# A Helical Minibinder Against an ELMO Armadillo-like Helical Domain-containing Protein

The target is an ELMO armadillo-like helical domain-containing protein from Euteleostomi.

Target sequence: MHSVCFRHVCWDMLAFTLTAFLELMDHGIVSWDLISVSFIKQIAGYVNQPMVDVSILQRSLAILESMVLNSHSLYQRVAQETPVAQLIAHLQVSNQEIQTYAIALINALFLKTPEDRRQEMASTLAQKHLRGIILNHIIRGNRPVKAEMAHQLYVLQVLTFNLLEERMMTKMDPNDQASD

Starting binder sequence, 71 residues: DDAAAAARFLQALMEIFDRYFVYGEDDPDDDDELFEEFAEDLERLAEEFAGDERLRNLFDRIWERLFRLRQ

Co-folded model of the target and the binder:
Amino acid sequence: MHSVCFRHVCWDMLAFTLTAFLELMDHGIVSWDLISVSFIKQIAGYVNQPMVDVSILQRSLAILESMVLNSHSLYQRVAQETPVAQLIAHLQVSNQEIQTYAIALINALFLKTPEDRRQEMASTLAQKHLRGIILNHIIRGNRPVKAEMAHQLYVLQVLTFNLLEERMMTKMDPNDQASD
Amino acid sequence: DDAAAAARFLQALMEIFDRYFVYGEDDPDDDDELFEEFAEDLERLAEEFAGDERLRNLFDRIWERLFRLRQ
Repeated sequence: MHSVCFRHVCWDMLAFTLTAFLELMDHGIVSWDLISVSFIKQIAGYVNQPMVDVSILQRSLAILESMVLNSHSLYQRVAQETPVAQLIAHLQVSNQEIQTYAIALINALFLKTPEDRRQEMASTLAQKHLRGIILNHIIRGNRPVKAEMAHQLYVLQVLTFNLLEERMMTKMDPNDQASD
Repeated sequence: DDAAAAARFLQALMEIFDRYFVYGEDDPDDDDELFEEFAEDLERLAEEFAGDERLRNLFDRIWERLFRLRQ
């Protein structure tokens, strides 16, 4: 009968521990150089697994975002362990909180991508149909877009619009010969 | 100092994470015992850092959320 093999109990303990990490991060009580590769791989693993509880997925996405925003070396490892395709896959589900955190992590990765690789990142996102997926699963969804999602979509729009502007300036360069 | 206390607290929390979630196979028959051990480890952590107001307040918030999920 009960509780000896409850997935719910195990998820609750994990959710509490991930929440503790998030509280440390939110209050600036993190020595980022102590974060191990094993920890990053485990957190990214929760994001990459198809059967992870929503509360674990949500917290894992938030932890990865915080790492990306606060440490260049952690950004590099998170980028290796968290394929953009998987983050985009999370947008295709009907959970706006997960969609919001997935976009927030995409935005953080984009922001931290070195300038000379941002066009490649943008091309990868376009190749994975990010804008079409957002349109179909978030904008045209049956639920109103909440304030935090609207913020993340605005950030994404700014990041991608800046790259479009750079492309337009390149095409306007009178010395740029279309030598293709 | 405050930086050393934060580093030790983070390290202890990562040790708890590794003990319960990264390494080892959970025995399904031990869920209540496992939760009791987890709670004891958190209480020891709270006692170790009780003198740091910042960390104590953080732990109290986490602990309150733990009880809320169990109730």

Every structure and every change in binding described here was computed, not measured.

## 1. Aspartate 26 to phenylalanine

With aspartate 26 to phenylalanine in place, binding was predicted to be weaker than for the working design, here the starting binder. Asp26 sat in the loop between the binder's first two helices and made no lasting contact with the target. The new phenylalanine had no reliably predicted position either, so the contacts do not explain the loss. The replacement was dropped.

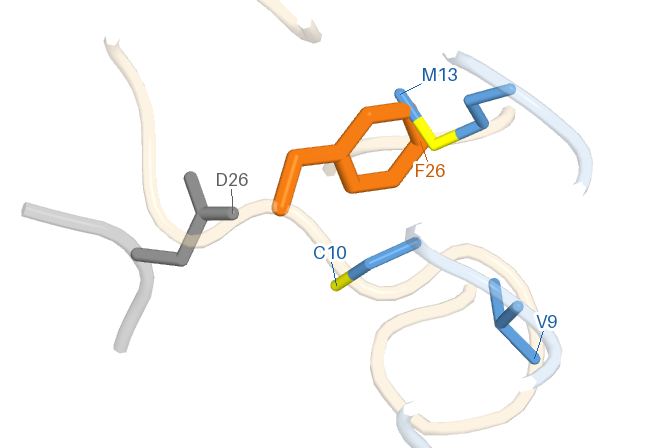
Close-up of aspartate 26 to phenylalanine laid onto the earlier pose, with the old side chain gray, the new one orange and target Val9, Cys10 and Met13 blue. Here and below, any dashes link polar atoms that lie close in one sampled model; the text goes by what most predictions agree on, which may be fewer bonds.

## 2. Leucine 69 to isoleucine

Were the binder to take on leucine 69 to isoleucine, the predicted result would be no real change in binding. Leu69, in the loop near the binder's C-terminus, had no steady partner, whereas Ile69 packed against target Asp12 and Phe16. Elsewhere, binder Phe17 gained a contact with target Tyr46, while binder Leu10 lost Val30 and binder Val22 lost Gln42. These gains and losses may have offset one another, since the two side chains are alike in size and polarity. The working design stayed as it was.

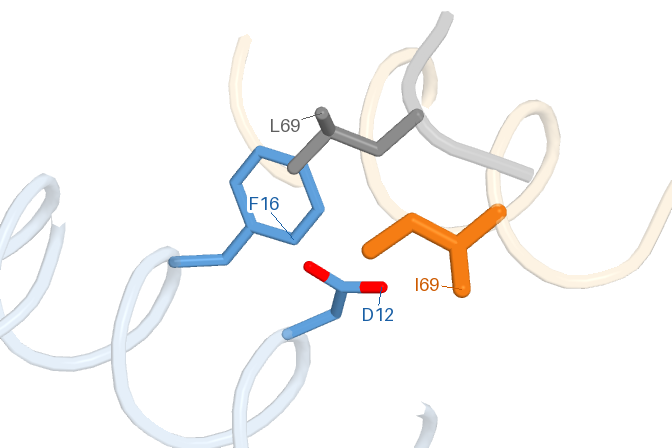
Close-up of leucine 69 to isoleucine, with target Asp12 and Phe16.

## 3. Tyrosine 20 to leucine

Engineered into the working design, tyrosine 20 to leucine loosened predicted binding by a large margin. Tyr20, on the first helix, had rested its ring against target Met13. Leu20 could not be placed with any certainty, and that contact was no longer seen. A likely reason is that leucine is smaller and has no aromatic ring to cover the methionine. Tyr20 was kept.

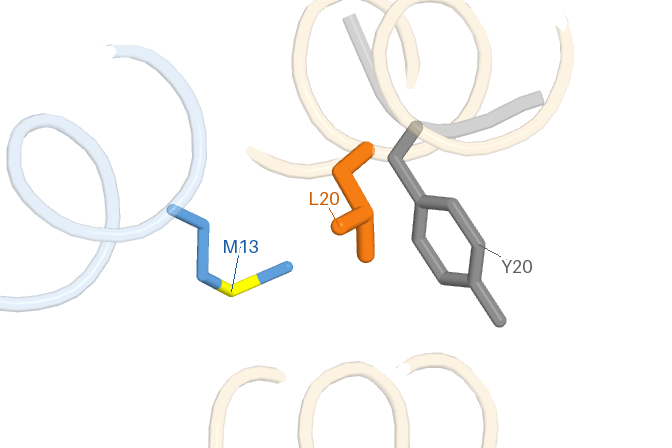
Close-up of tyrosine 20 to leucine laid onto the earlier pose, with target Met13.

## 4. Leucine 13 to isoleucine

Modeling suggested that, upon leucine 13 to isoleucine, the binder lost affinity for the target. Leu13, on the first helix, had packed against target Ala20 and Phe21; the position of Ile13 was uncertain. The two residues are equally greasy and equal in size, so the difference probably lies in shape, isoleucine being branched closer to the backbone. Leu13 was retained.

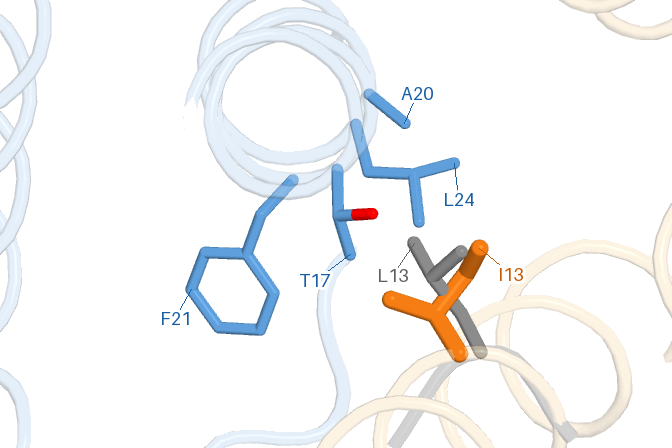
Close-up of leucine 13 to isoleucine, with target Thr17, Ala20, Phe21 and Leu24.

## 5. Methionine 14 to tyrosine and aspartate 31 to tryptophan

Together, methionine 14 to tyrosine and aspartate 31 to tryptophan were predicted to render the binder much less sticky toward the target. Met14, on the first helix, had packed against target Phe21, Ile35 and Phe39. Asp31, on the second, had only brushed target Cys5 and Val9. Neither new side chain settled into a dependable position. Tyrosine is bulkier and more polar than methionine, which may have suited this greasy site poorly, but the pair cannot be separated. Both replacements were discarded.

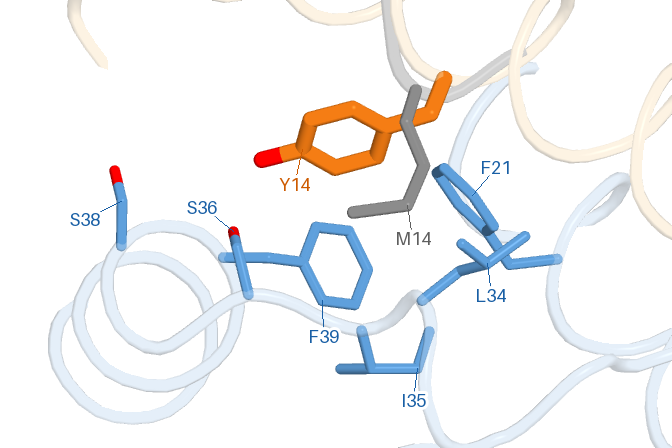
Close-up of methionine 14 to tyrosine laid onto the earlier pose, with target Phe21, Leu34, Ile35, Ser36, Ser38 and Phe39.

## 6. Phenylalanine 35 to tyrosine and arginine 65 to glutamate

With phenylalanine 35 to tyrosine and arginine 65 to glutamate in place, binding was predicted to be weaker than for the working design. Phe35, on the second helix, had packed against target Met13. Arg65, on the third, had formed a salt bridge with target Glu23, though it also lay near the like charge of target Arg59. Neither replacement had a trustworthy placement. Glutamate reverses the charge facing Glu23, a plausible cause of the loss, but the tyrosine may have contributed. Neither was carried forward.

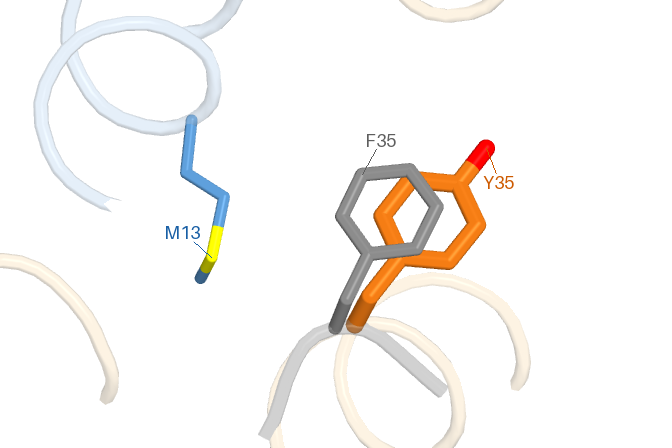
Close-up of phenylalanine 35 to tyrosine laid onto the earlier pose, with target Met13.

## 7. Phenylalanine 17 to tyrosine

Were the binder to take on phenylalanine 17 to tyrosine, the predicted result would be an improvement in binding. Phe17, on the first helix, had packed against target Leu14, Thr17, Phe21, Phe39, Gln42 and Ile43. Tyr17 kept all of these except Ile43 and added a hydrogen bond to target Tyr46. The added hydroxyl probably helped, giving the ring a polar partner without costing most of its packing. Target Arg7 also gained two partners: the backbone of binder Asp29, through a hydrogen bond, and binder Asp31, through a salt bridge. This variant became the working design.

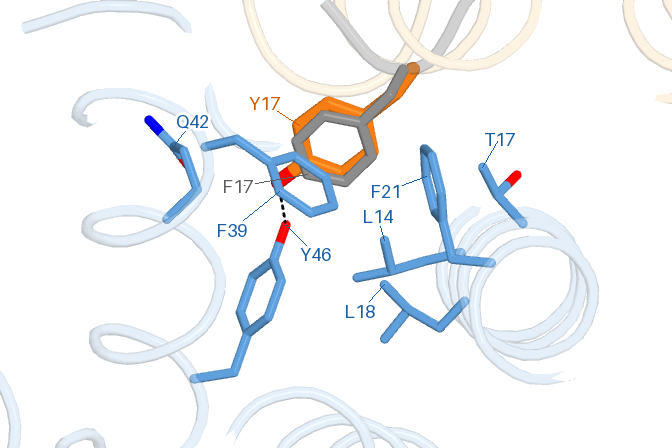
Close-up of phenylalanine 17 to tyrosine, with target Leu14, Thr17, Leu18, Phe21, Phe39, Gln42 and Tyr46.

## 8. Leucine 34 to alanine

Engineered into the new working design, leucine 34 to alanine loosened predicted binding greatly. Leu34, on the second helix, had packed against target Met13, a contact no longer seen with Ala34. Alanine is probably too short to fill the space that leucine had occupied. Leu34 stayed.

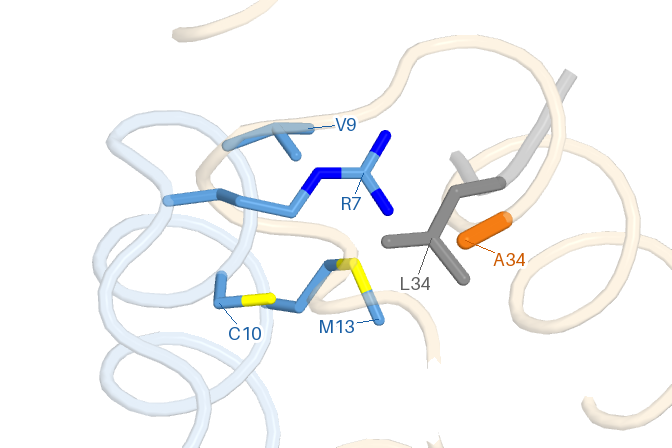
Close-up of leucine 34 to alanine laid onto the earlier pose, with target Arg7, Val9, Cys10 and Met13.

## 9. Valine 22 to threonine and aspartate 29 to tryptophan

Modeling suggested that, upon valine 22 to threonine and aspartate 29 to tryptophan, the binder lost much of its affinity for the target. Val22, at the end of the first helix, had lain loosely near target Ser3 and Gln42. Asp29, in the following loop, had bonded through its backbone to target Arg7. Neither new side chain was placed with confidence, and the bond to Arg7 was not seen. Losing a negative charge near that arginine may have hurt, but the two effects cannot be told apart. The working design was unchanged.

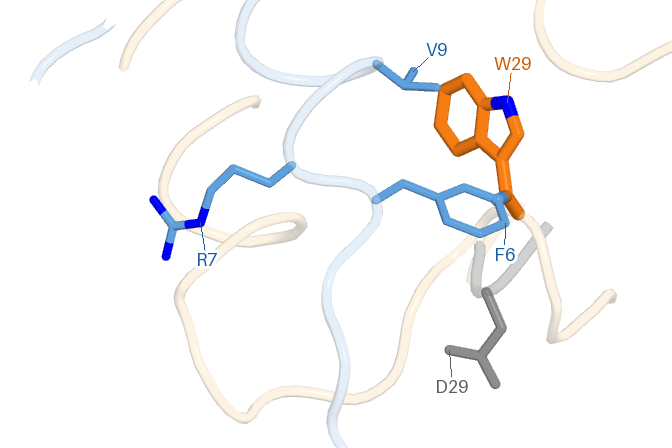
Close-up of aspartate 29 to tryptophan, with target Phe6, Arg7 and Val9.

## 10. Alanine 6 to serine

In the model, alanine 6 to serine rendered the binder stickier toward the target. Residue 6 lies near the start of the first helix, where Ala6 had packed against target Ile29. Ser6 did the same and showed no new bond, so the contacts do not account for the predicted gain. The serine was carried forward alongside Tyr17.

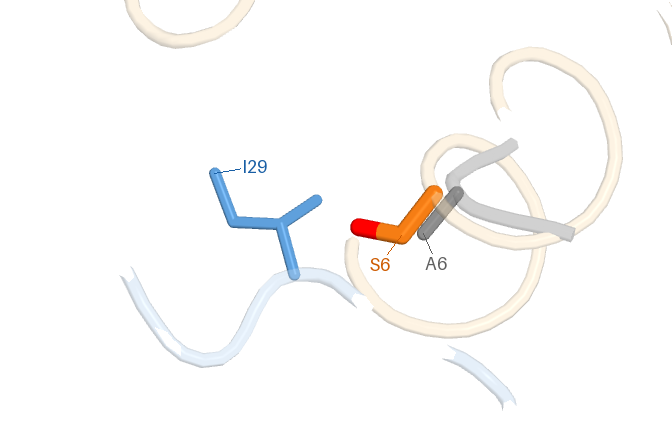
Close-up of alanine 6 to serine, with target Ile29.

## 11. Methionine 14 to glutamate and aspartate 31 to proline

With methionine 14 to glutamate and aspartate 31 to proline in place, binding was predicted to be far weaker than for the working design. Met14 still packed against target Phe21, Ile35 and Phe39, and Asp31 against target Val9. Both replacements lacked a clear position. A charged glutamate among such greasy neighbors is a likely problem, although the proline's share is unknown. Met14 and Asp31 were kept.

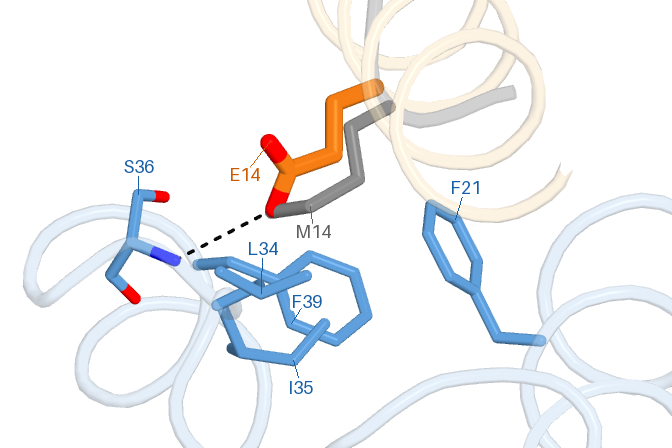
Close-up of methionine 14 to glutamate, with target Phe21, Leu34, Ile35, Ser36 and Phe39.

## 12. Phenylalanine 35 to histidine and leucine 69 to phenylalanine

Were the binder to take on phenylalanine 35 to histidine and leucine 69 to phenylalanine, the predicted result would be a large loss of binding. His35 kept the packing against target Met13 and added Val9. Leu69 had touched target Asp12 and Ala15 only lightly, and Phe69 found no lasting contact. Histidine is more polar than phenylalanine, which may matter here, but the listed contacts do not explain so large a loss. Both replacements were set aside.

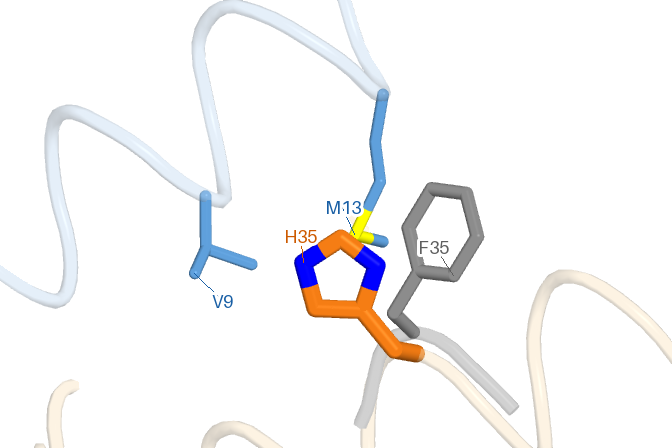
Close-up of phenylalanine 35 to histidine, with target Val9 and Met13.

## 13. Tyrosine 20 to glutamate and arginine 70 to tyrosine

Engineered into the working design, tyrosine 20 to glutamate and arginine 70 to tyrosine loosened predicted binding severely. Tyr20 had packed against target Met13, and Arg70, near the C-terminus, had formed a salt bridge with target Asp12. Neither contact was seen afterward. The pair exchanged an aromatic ring for a charge and a positive charge for a neutral ring, so either loss could be responsible. Neither replacement was adopted.

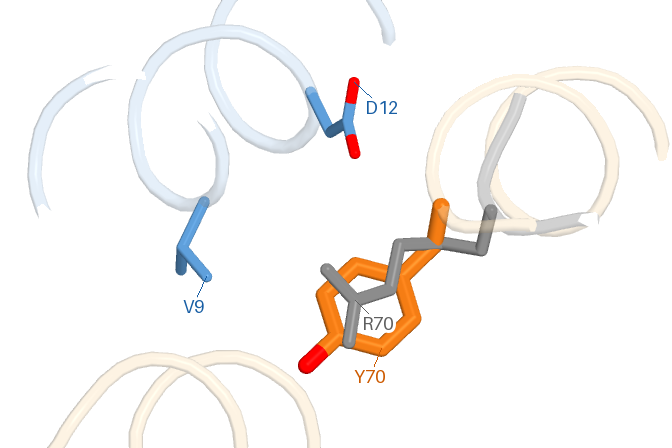
Close-up of arginine 70 to tyrosine laid onto the earlier pose, with target Val9 and Asp12.

## 14. Glycine 24 to proline and leucine 66 to proline

Modeling suggested that, upon glycine 24 to proline and leucine 66 to proline, the binder gained affinity for the target. Gly24, in the loop after the first helix, had no steady partner, whereas Pro24 packed against target Ser3. Leu66, in the C-terminal loop, had packed against target Phe16. Pro66 grazed it at most, but the neighboring binder Phe67 now packed there instead. Binder Leu55 lost its contact with target Ile29. Proline is more rigid than either original residue and may have steadied the loops, though the two contributions remain unresolved. Both prolines entered the working design.

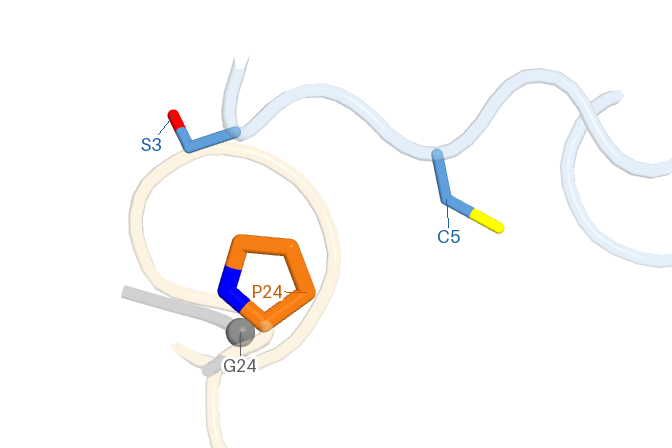
Close-up of glycine 24 to proline, with target Ser3 and Cys5.

## 15. Arginine 8 to glutamate

In the model, arginine 8 to glutamate rendered the binder about as sticky toward the target as before. Arg8, on the first helix, had no steady target contact, and neither did Glu8. With no partner to lose, even a reversal of charge apparently mattered little. Arg8 was kept.

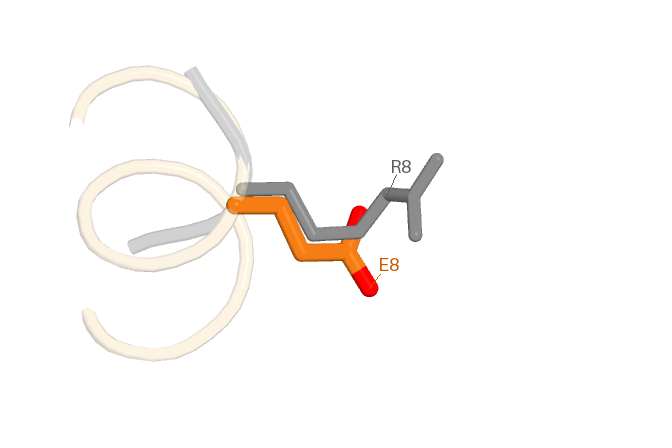
Close-up of arginine 8 to glutamate, with no target residue near enough to be drawn.

## The final design

The best design overall was the working design carrying Ser6, Tyr17, Pro24 and Pro66. Its predicted binding was far stronger than that of the starting binder.

Final binder sequence: DDAAASARFLQALMEIYDRYFVYPEDDPDDDDELFEEFAEDLERLAEEFAGDERLRNLFDRIWERPFRLRQ

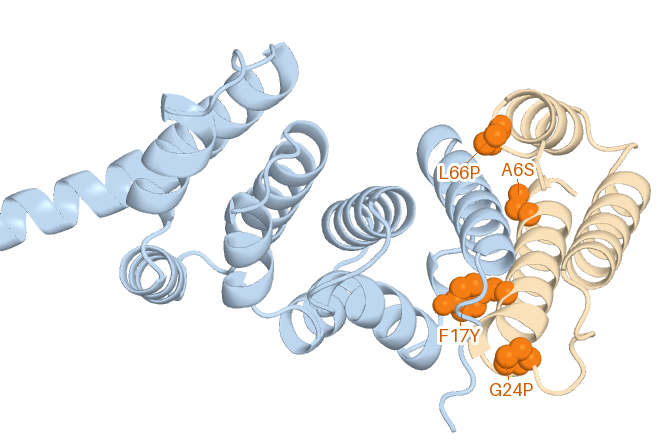
The whole final complex, target pale blue and binder pale orange, with the side chains that differ from the start shown as orange spheres.

## What this target wants from a binder

The predictions favor a greasy first helix with one well-placed polar group. Leu13 and Met14 face target Ala20, Phe21 and Phe39. Isoleucine did worse at 13, and both pairs that replaced Met14 with something more polar did far worse. At 17, an aromatic ring with a hydroxyl was favored, packing broadly while bonding to target Tyr46.

Around target Met13, the predictions favor tyrosine at 20 and leucine at 34; leucine and alanine, respectively, were costly there on their own. Phenylalanine looks preferable at 35, though its replacements were tried only in pairs.

Charge should match the target. Asp31 pairs with target Arg7 and Arg61 with target Glu23, while losing Arg65 or Arg70 accompanied weaker predicted binding in paired variants. Serine at 6 and the prolines at 24 and 66 were favored, the prolines only as a pair. Phenylalanine at loop position 26 is best avoided, while positions 8 and 69 tolerated arginine to glutamate and leucine to isoleucine, respectively.